# A nanobody against adenine phosphoribosyltransferase, change by change

The starting design is a 126-residue nanobody modelled against helices and adjoining loops of adenine phosphoribosyltransferase from Percomorphaceae.

Target: MAESSESKLRLIERHIRAFQNFPKEGILFRDICPILKNPACLTAVMDLLEEHVRNNHQQVDLIVGLDARGFLFGPLLAQRLGVGFVLVRKKGKLPGATVSVAYNLEYGKAEVEVQEDAVTAGQKVLIIDDLLATGGTMHAACELMKKQQAEVLGCMVIVELKDLKGTDRLKDQKVFSLIQY

Starting design: EVQLLESGGGEVQPGGSLRLSCAASGFTSDIRQSSWYRQAPGKQREWVSTIKSSGIKHYAESVKGRFTISRDNAKNTLYLQMSSLRAEDTAVYYCAAQVPTPPPGGPGPSRNQFYWGQGTLVTVKP

Co-folded model of the target and the binder:
């Protein structure tokens, strides 16, 4: 029996858990780990992401994944599309020459980096992570790709937390999410 | 030089079948994957199916179970076998080929080059 996109979305949502007060009081953490344990669910995620990309972004050169949970989905998508995959990591975690972008947090600054030779000027990239919250990390990754003179085609996540309005930080970007809370 | 030429389109009744072909010529690099797309009047072009050089096949949900993509490497020809056709399958069908291209000056992340055919019209009568 062929599954509909709606059926796949329901399967995916059933495999997202919620944990109140993790890692801090007042936070409702959305856990995507059950998706990874269920092969049918993981396939459903990848099927929906592939179809979205092929319909909306026909000339993708690279998939760029964000540290750490973007690394769980990014390489699978890149393999389906027949393109390469590039890591964006927290500063200090990549060897060799790197380029970085800092961004502000509520209690300080954070910084992300990419290896200087990972992205070539003019390449068309899609940026993927597991979840979009405030959009700070995703925005920094977009700026990092632009700093390397790549063209950011859009941003993709499995889960979007609508109440945190992360898309407001990404107004000049196409943002796609499978599940919205 | 590089050409993709579709054929096999035409008119068909609902529930009918057609086989589309796409002959590829002039390619100097291995085609990494080949795809069918379609565009109905007034709509954006949409992906239908892809076959990778490894033989792995993927399909859009709207055509799963009804369409089969295949490739004859000896003839350098891509096929789309369409069955159980519906009115919503009416569109111009385009063949596409993806060829990776290394960056100028040596090793590094590849770029993708996409080549497109001119399209072949499929009309499913209401």
């Amino acid at each position: 029996m062929a599954e509909s996109s709606e059926s796949k979305l329901r399967l995916i949502e059933r495999h997202i858990r919620a944990f109140q007060n993790f890692p801090k009081e007042g936070i409702l953490f959305r856990d995507i780990c059950p998706i990874l344990k269920n092969p049918a669910c993981l396939t459903a995620v990848m099927d929906l992401l592939e179809e979205h990309v092929r319909n909306n972004h026909q000339q993708v050169d690279l998939i760029v994944g964000l540290d750490a949970r973007g690394f769980l989905f990014g390489p699978l998508l890149a393999q389906r599309l027949g393109v390469g995959f590039v890591l964006v990591r927290k500063k200090g975690k990549l060897p060799g020459a790197t380029v970085s972008v800092a961004y502000n947090l509520e209690y300080g600054k954070a910084e992300v980096e990419v290896q200087e030779d990972a992205v070539t000027a003019g390449q068309k990239v899609l940026i993927i992570d597991d979840l979009l919250a405030t959009g700070g990390t995703m925005h920094a990754a977009c700026e990092l790709m632009k700093k390397q003179q790549a063209e950011v085609l859009g941003c993709m996540v499995i889960v979007e937390l609508k109440d945190l309005k992360g898309t407001d930080r990404l107004k000049d970007q196409k943002v796609f999410s499978l599940i919205q809370y | 030089e590089v050409q993709l030429l579709e054929s096999g389109g035409g008119e068909v009744q609902p529930g009918g079948s057609l086989r589309l072909s796409c002959a590829a010529s002039g390619f100097t690099s291995d085609i990494r994957q080949s795809s069918w797309y379609r565009q109905a009047p007034g709509k954006q072009r949409e992906w239908v199916s892809t076959i990778k050089s490894s033989g792995i096949k993927h399909y859009a949900e709207s055509v799963k179970g009804r369409f089969t993509i295949s490739r004859d490497n000896a003839k350098n020809t891509l096929y789309l076998q369409m069955s159980s056709l519906r009115a919503e399958d009416t569109a111009v069908y385009y063949c596409a080929a993806q060829v990776p291209t290394p960056p100028p000056g040596g090793p590094g992340p590849s770029r993708n080059q996409f080549y497109w055919g001119q399209g072949t019209l499929v009309t499913v009568k209401p």

Numbering runs sequentially along each chain, without an antibody scheme. The binder's CDR2 and nearby framework lie against the target helices bearing Glu50, Arg54 and Arg80. CDR1 reaches the target backbone at Leu81 and Gly82, while CDR3 covers target Gln58 through Leu62 and the loop around Gln123. All structures and binding effects here come from computation rather than measurement.

## 1. Ser110→Tyr

Ser110 in CDR3 hydrogen-bonds through its backbone to target Gln123. The Ser110→Tyr variant's predicted affinity is about maintained, and the working design keeps serine. Tyrosine only grazes target Asp61 and Gln123, so its ring seems to add little.

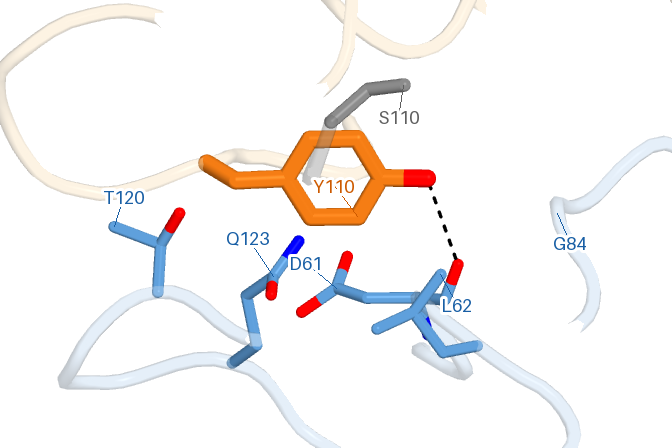
Ser110→Tyr with the old binder overlaid on the new pose: old side chain gray, new orange, and target Asp61, Leu62, Gly84, Thr120 and Gln123 blue. Each close-up shows one of several predicted models, with close polar atoms joined by dashes; only those that persist from model to model count as bonds in the text.

## 2. Thr50→Tyr

Thr50 in CDR2 rests against target Arg54 and hydrogen-bonds to it. The variant is predicted to be a worse binder than the working design, so threonine stays. No reliable pose emerges; the ring may be too large to fit beside the arginine.

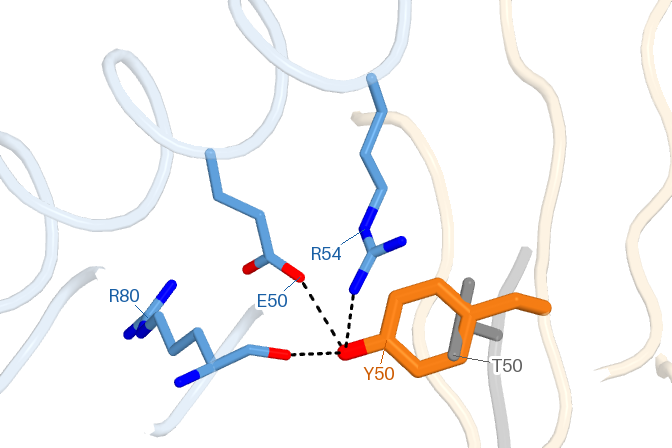
Thr50→Tyr beside target Glu50, Arg54 and Arg80.

## 3. Asn112→Arg

Asn112 in CDR3 hydrogen-bonds to the backbone of target Val60 and, through its own backbone, to Asp61. The computed effect on binding is detrimental, and the change is dropped. The variant cannot be placed confidently. A short amide probably reaches the target backbone where arginine overshoots.

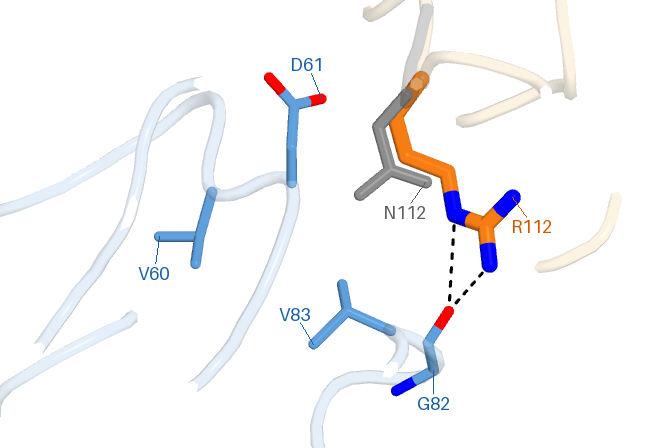
Asn112→Arg near target Val60, Asp61, Gly82 and Val83.

## 4. His58→Asp

His58 in CDR2 lies against target Glu50 and Arg80. With aspartate, predicted affinity declines, and histidine stays. There is no dependable pose, but repulsion from target Glu50 is a plausible cause.

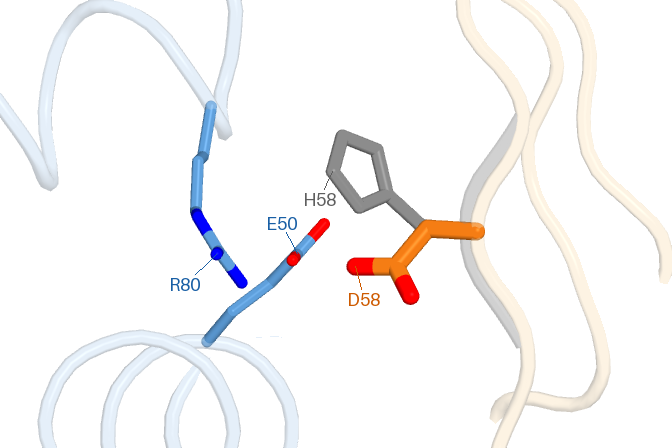
His58→Asp overlaid on the earlier pose, with target Glu50 and Arg80.

## 5. His58→Ser

The same histidine, against target Glu50 and Arg80, now becomes serine. Predicted affinity increases, and Ser58 enters the working design.

The hydroxyl hydrogen-bonds to target Glu50, suggesting that a small, neutral donor suits this acidic neighbour. Binder Lys52 also gains contact with target Arg80, although binder Thr50 and Gln98 lose hydrogen bonds.

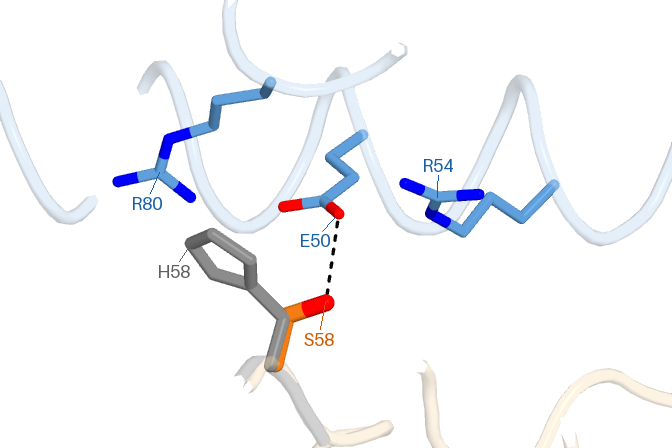
His58→Ser beside target Glu50, Arg54 and Arg80.

## 6. Lys52→Ala

Lys52 in CDR2 hydrogen-bonds to the backbone of target Gln79 and Arg80 and leans on Arg80. The variant is modelled as a far worse binder and is discarded. Its placement is uncertain. Lysine's ammonium group likely suits the exposed carbonyls at this helix end, to which alanine's methyl cannot bond.

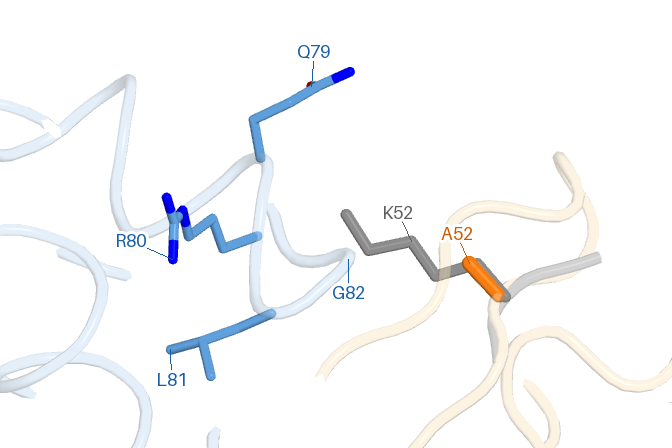
Lys52→Ala overlaid on the earlier pose, with target Gln79 through Gly82.

## 7. Ser110→Thr

In the current working design, Ser110 only brushes target Asp61 and Gln123. The predicted effect of threonine is roughly neutral, so serine remains. Thr110 bonds to target Gln123 through its backbone, which may explain why the added methyl matters little.

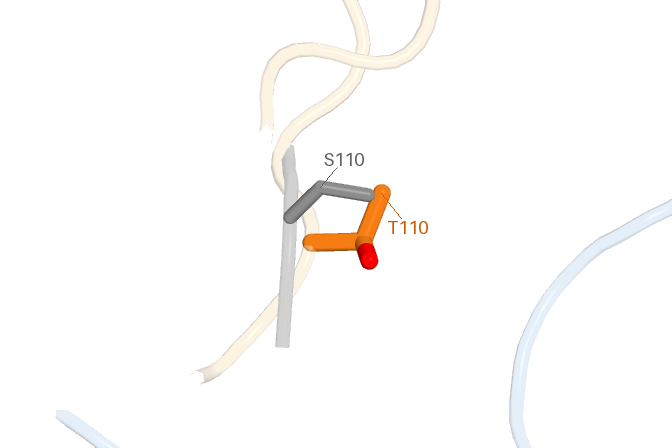
Ser110→Thr, with no target residue close enough to draw.

## 8. Ser58→Tyr + Pro103→Thr

Binder Ser58 hydrogen-bonds to target Glu50, while Pro103 in CDR3 has no lasting target contact. For this variant, computed affinity declines, and neither change is kept.

Tyr58 lies against target Glu50 and Arg80 without the hydrogen bond, binder Lys52 loses its hold on Arg80, and Thr103 skims target Thr120. This resembles a reversal of step 5, though the two changes cannot be separated.

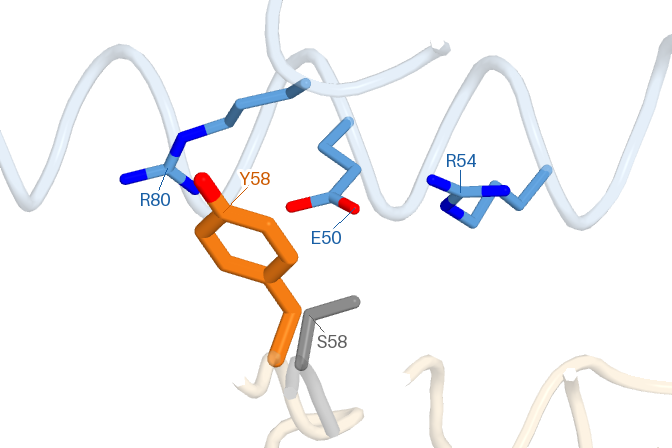
Ser58→Tyr beside target Glu50, Arg54 and Arg80.

## 9. Phe114→Gln

Phe114 in CDR3 sits against target Gln58 and Gln59. The variant's predicted affinity increases, and Gln114 is carried forward. It keeps the contact with target Gln59 and hydrogen-bonds to Gln58, so this polar patch appears to reward a partner that can bond as well as pack.

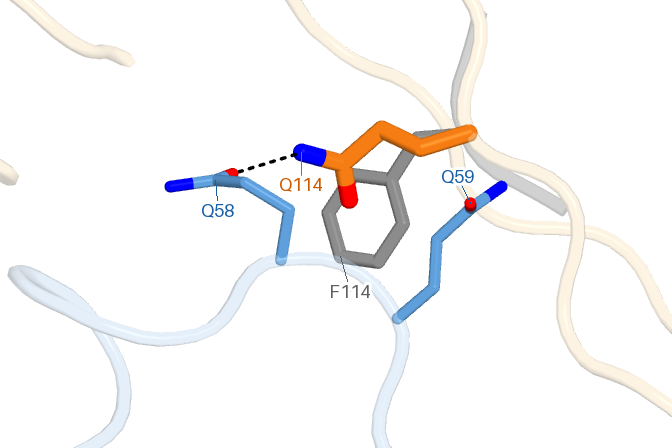
Phe114→Gln with target Gln58 and Gln59.

## 10. Ser54→Asp + Gln114→Tyr

Ser54 in CDR2 makes no consistent target contact; binder Gln114 bonds to target Gln58 and touches Gln59. The variant is predicted to be a better binder, and both changes join the working design.

Tyr114 lies against both glutamines and hydrogen-bonds to the backbone of target Val60, plausibly combining a ring's packing with a polar anchor. Binder Arg32 and Tyr37 gain contacts with target Gly82 and Gln58, respectively. Asp54 finds no steady partner, but its charge could matter, so the credit belongs to the pair.

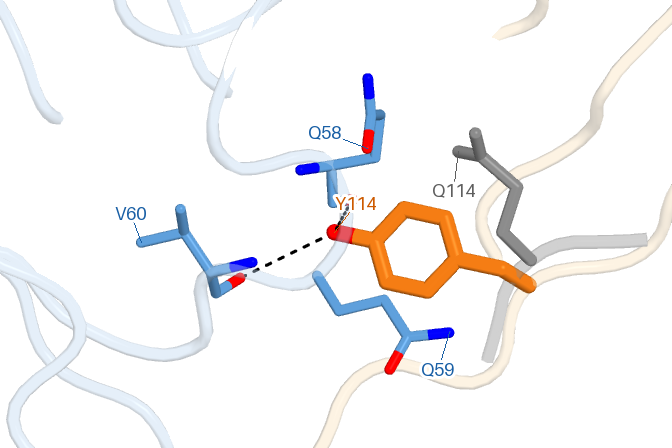
Gln114→Tyr with target Gln58, Gln59 and Val60.

## 11. Gly106→Ser

Gly106 in CDR3 has no persistent contact with the target. The modelled effect of serine is about neutral, and glycine stays. Serine finds no partner either, consistent with a position outside the interface.

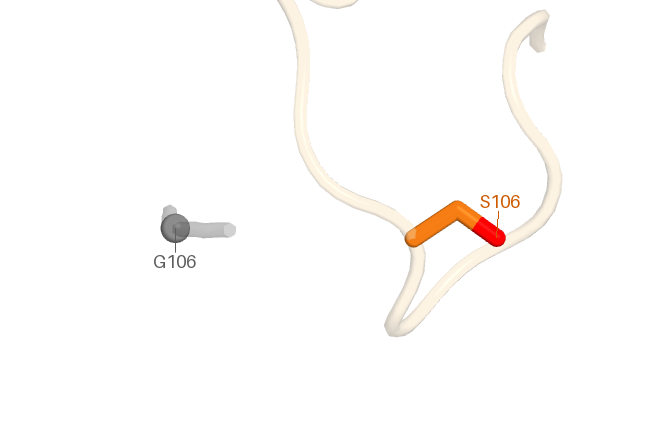
Gly106→Ser with the old binder overlaid on the new pose and no target residue near enough to draw.

## 12. Arg111→Leu + Tyr114→Gln

Binder Arg111 forms a salt bridge with target Asp61 and lies along Gly122 and Gln123, near the like-charged Lys124. Binder Tyr114 engages target Gln58, Gln59 and Val60. Predicted affinity declines sharply, and both changes are dropped.

No trustworthy pose results. Since Gln114 is well tolerated in step 9, the lost salt bridge is the likelier cause, though this step does not isolate it.

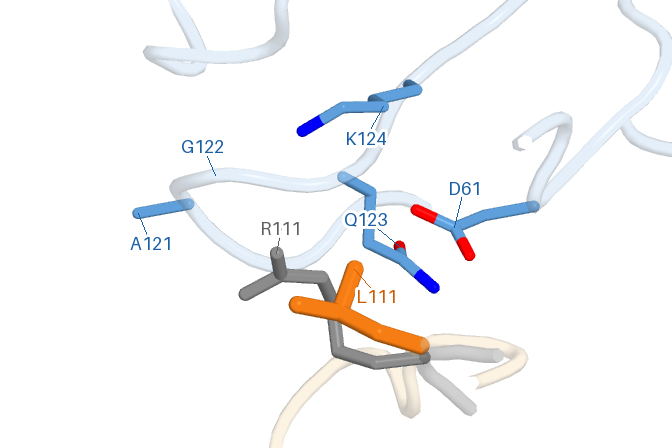
Arg111→Leu overlaid on the earlier pose, with target Asp61 and Ala121 through Lys124.

## 13. Ser35→Trp

Ser35 in CDR1 makes only glancing contact with target Arg54. The variant's computed affinity decreases greatly, so serine stays. The complex is not confidently modelled; tryptophan probably crowds a spot with room only for something small.

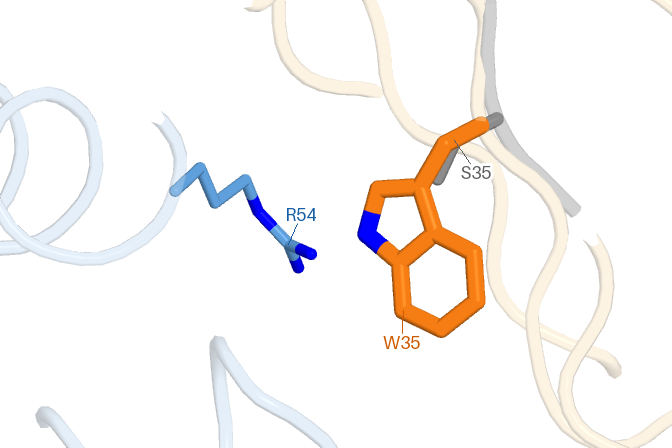
Ser35→Trp overlaid on the earlier pose, with target Arg54.

## 14. Pro103→Val + Ser110→Tyr

Binder Pro103 has no regular target partner, and the backbone of Ser110 bonds to target Gln123. The variant is expected to be a far worse binder and is set aside.

There is no reliable pose to explain why. Tyr110 alone is neutral in step 1, so losing proline's stiffness, the intervening changes or their combination could be responsible.

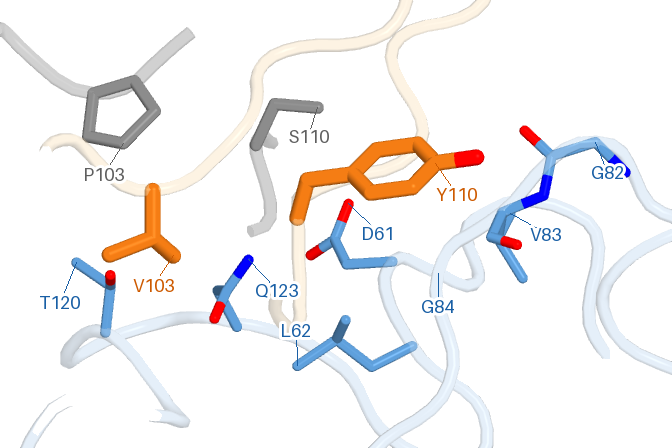
Pro103→Val + Ser110→Tyr overlaid on the earlier pose, with target residues including Asp61, Leu62, Thr120 and Gln123.

## 15. Ser110→Arg

Binder Ser110, with its backbone bond to target Gln123, now changes alone. The predicted effect is strongly detrimental, and serine is retained. The binding geometry is unresolved. Because threonine and tyrosine are tolerated in earlier designs, added positive charge beside binder Arg111 may matter more than size.

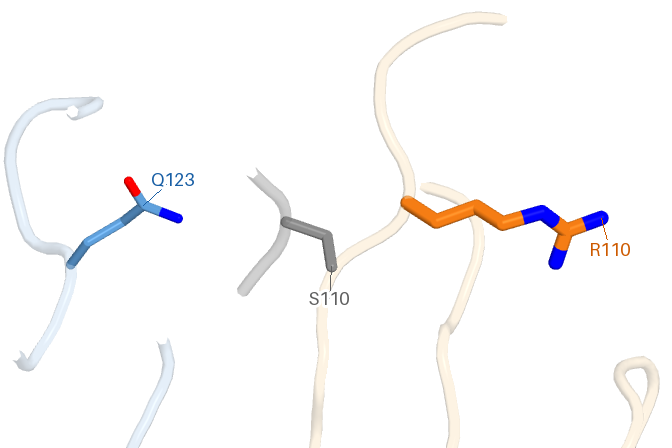
Ser110→Arg overlaid on the earlier pose, with target Gln123.

## 16. Arg111→Tyr

Binder Arg111 pairs with target Asp61 and rests on Gly122 and Gln123. With tyrosine, modelled affinity declines steeply, so arginine stays. No convincing pose is found. Neither tyrosine nor leucine can form the salt bridge, which suggests that the charge pair is important.

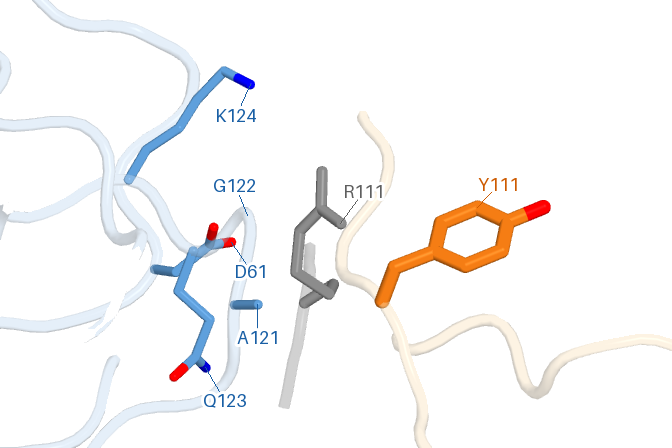
Arg111→Tyr overlaid on the earlier pose, with target Asp61 and Ala121 through Lys124.

## What this target wants

The best design comes from step 10 and carries Ser54→Asp + His58→Ser + Phe114→Tyr. It is predicted to bind far better than the start, with moderate confidence in the modelled interface.

Final design: EVQLLESGGGEVQPGGSLRLSCAASGFTSDIRQSSWYRQAPGKQREWVSTIKSDGIKSYAESVKGRFTISRDNAKNTLYLQMSSLRAEDTAVYYCAAQVPTPPPGGPGPSRNQYYWGQGTLVTVKP

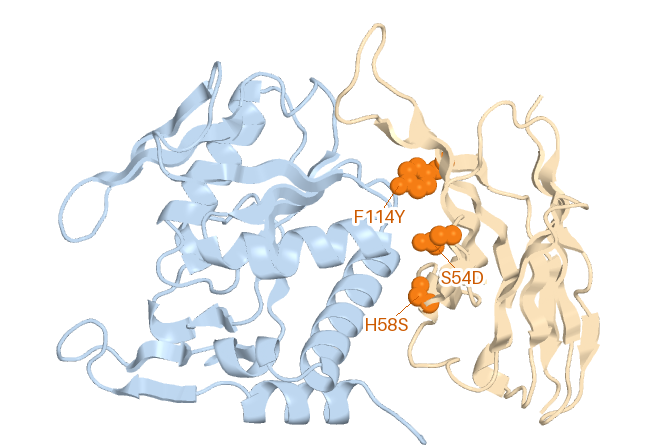
The final complex, with the target pale blue, the binder pale orange and side chains that differ from the start as orange spheres.

The predictions favor polar side chains of the right reach, often bonding to exposed target backbone. In CDR3, that means Arg111 against target Asp61, a short amide at 112 for Val60 and Asp61, and a residue at 114 that both packs and hydrogen-bonds along target Gln58 to Val60. Tyrosine does best there, tested only alongside binder Asp54. In CDR2, they favor compact Thr50 against target Arg54, Lys52 at the backbone of target Gln79, and a small, neutral donor at 58 facing target Glu50.

They disfavor bulky rings at binder positions 35 and 50, an acid at 58, arginine at 110 or 112, and the loss of Lys52 or Arg111. Binder Pro103 is safest left alone, since both paired changes that remove it are predicted to weaken binding.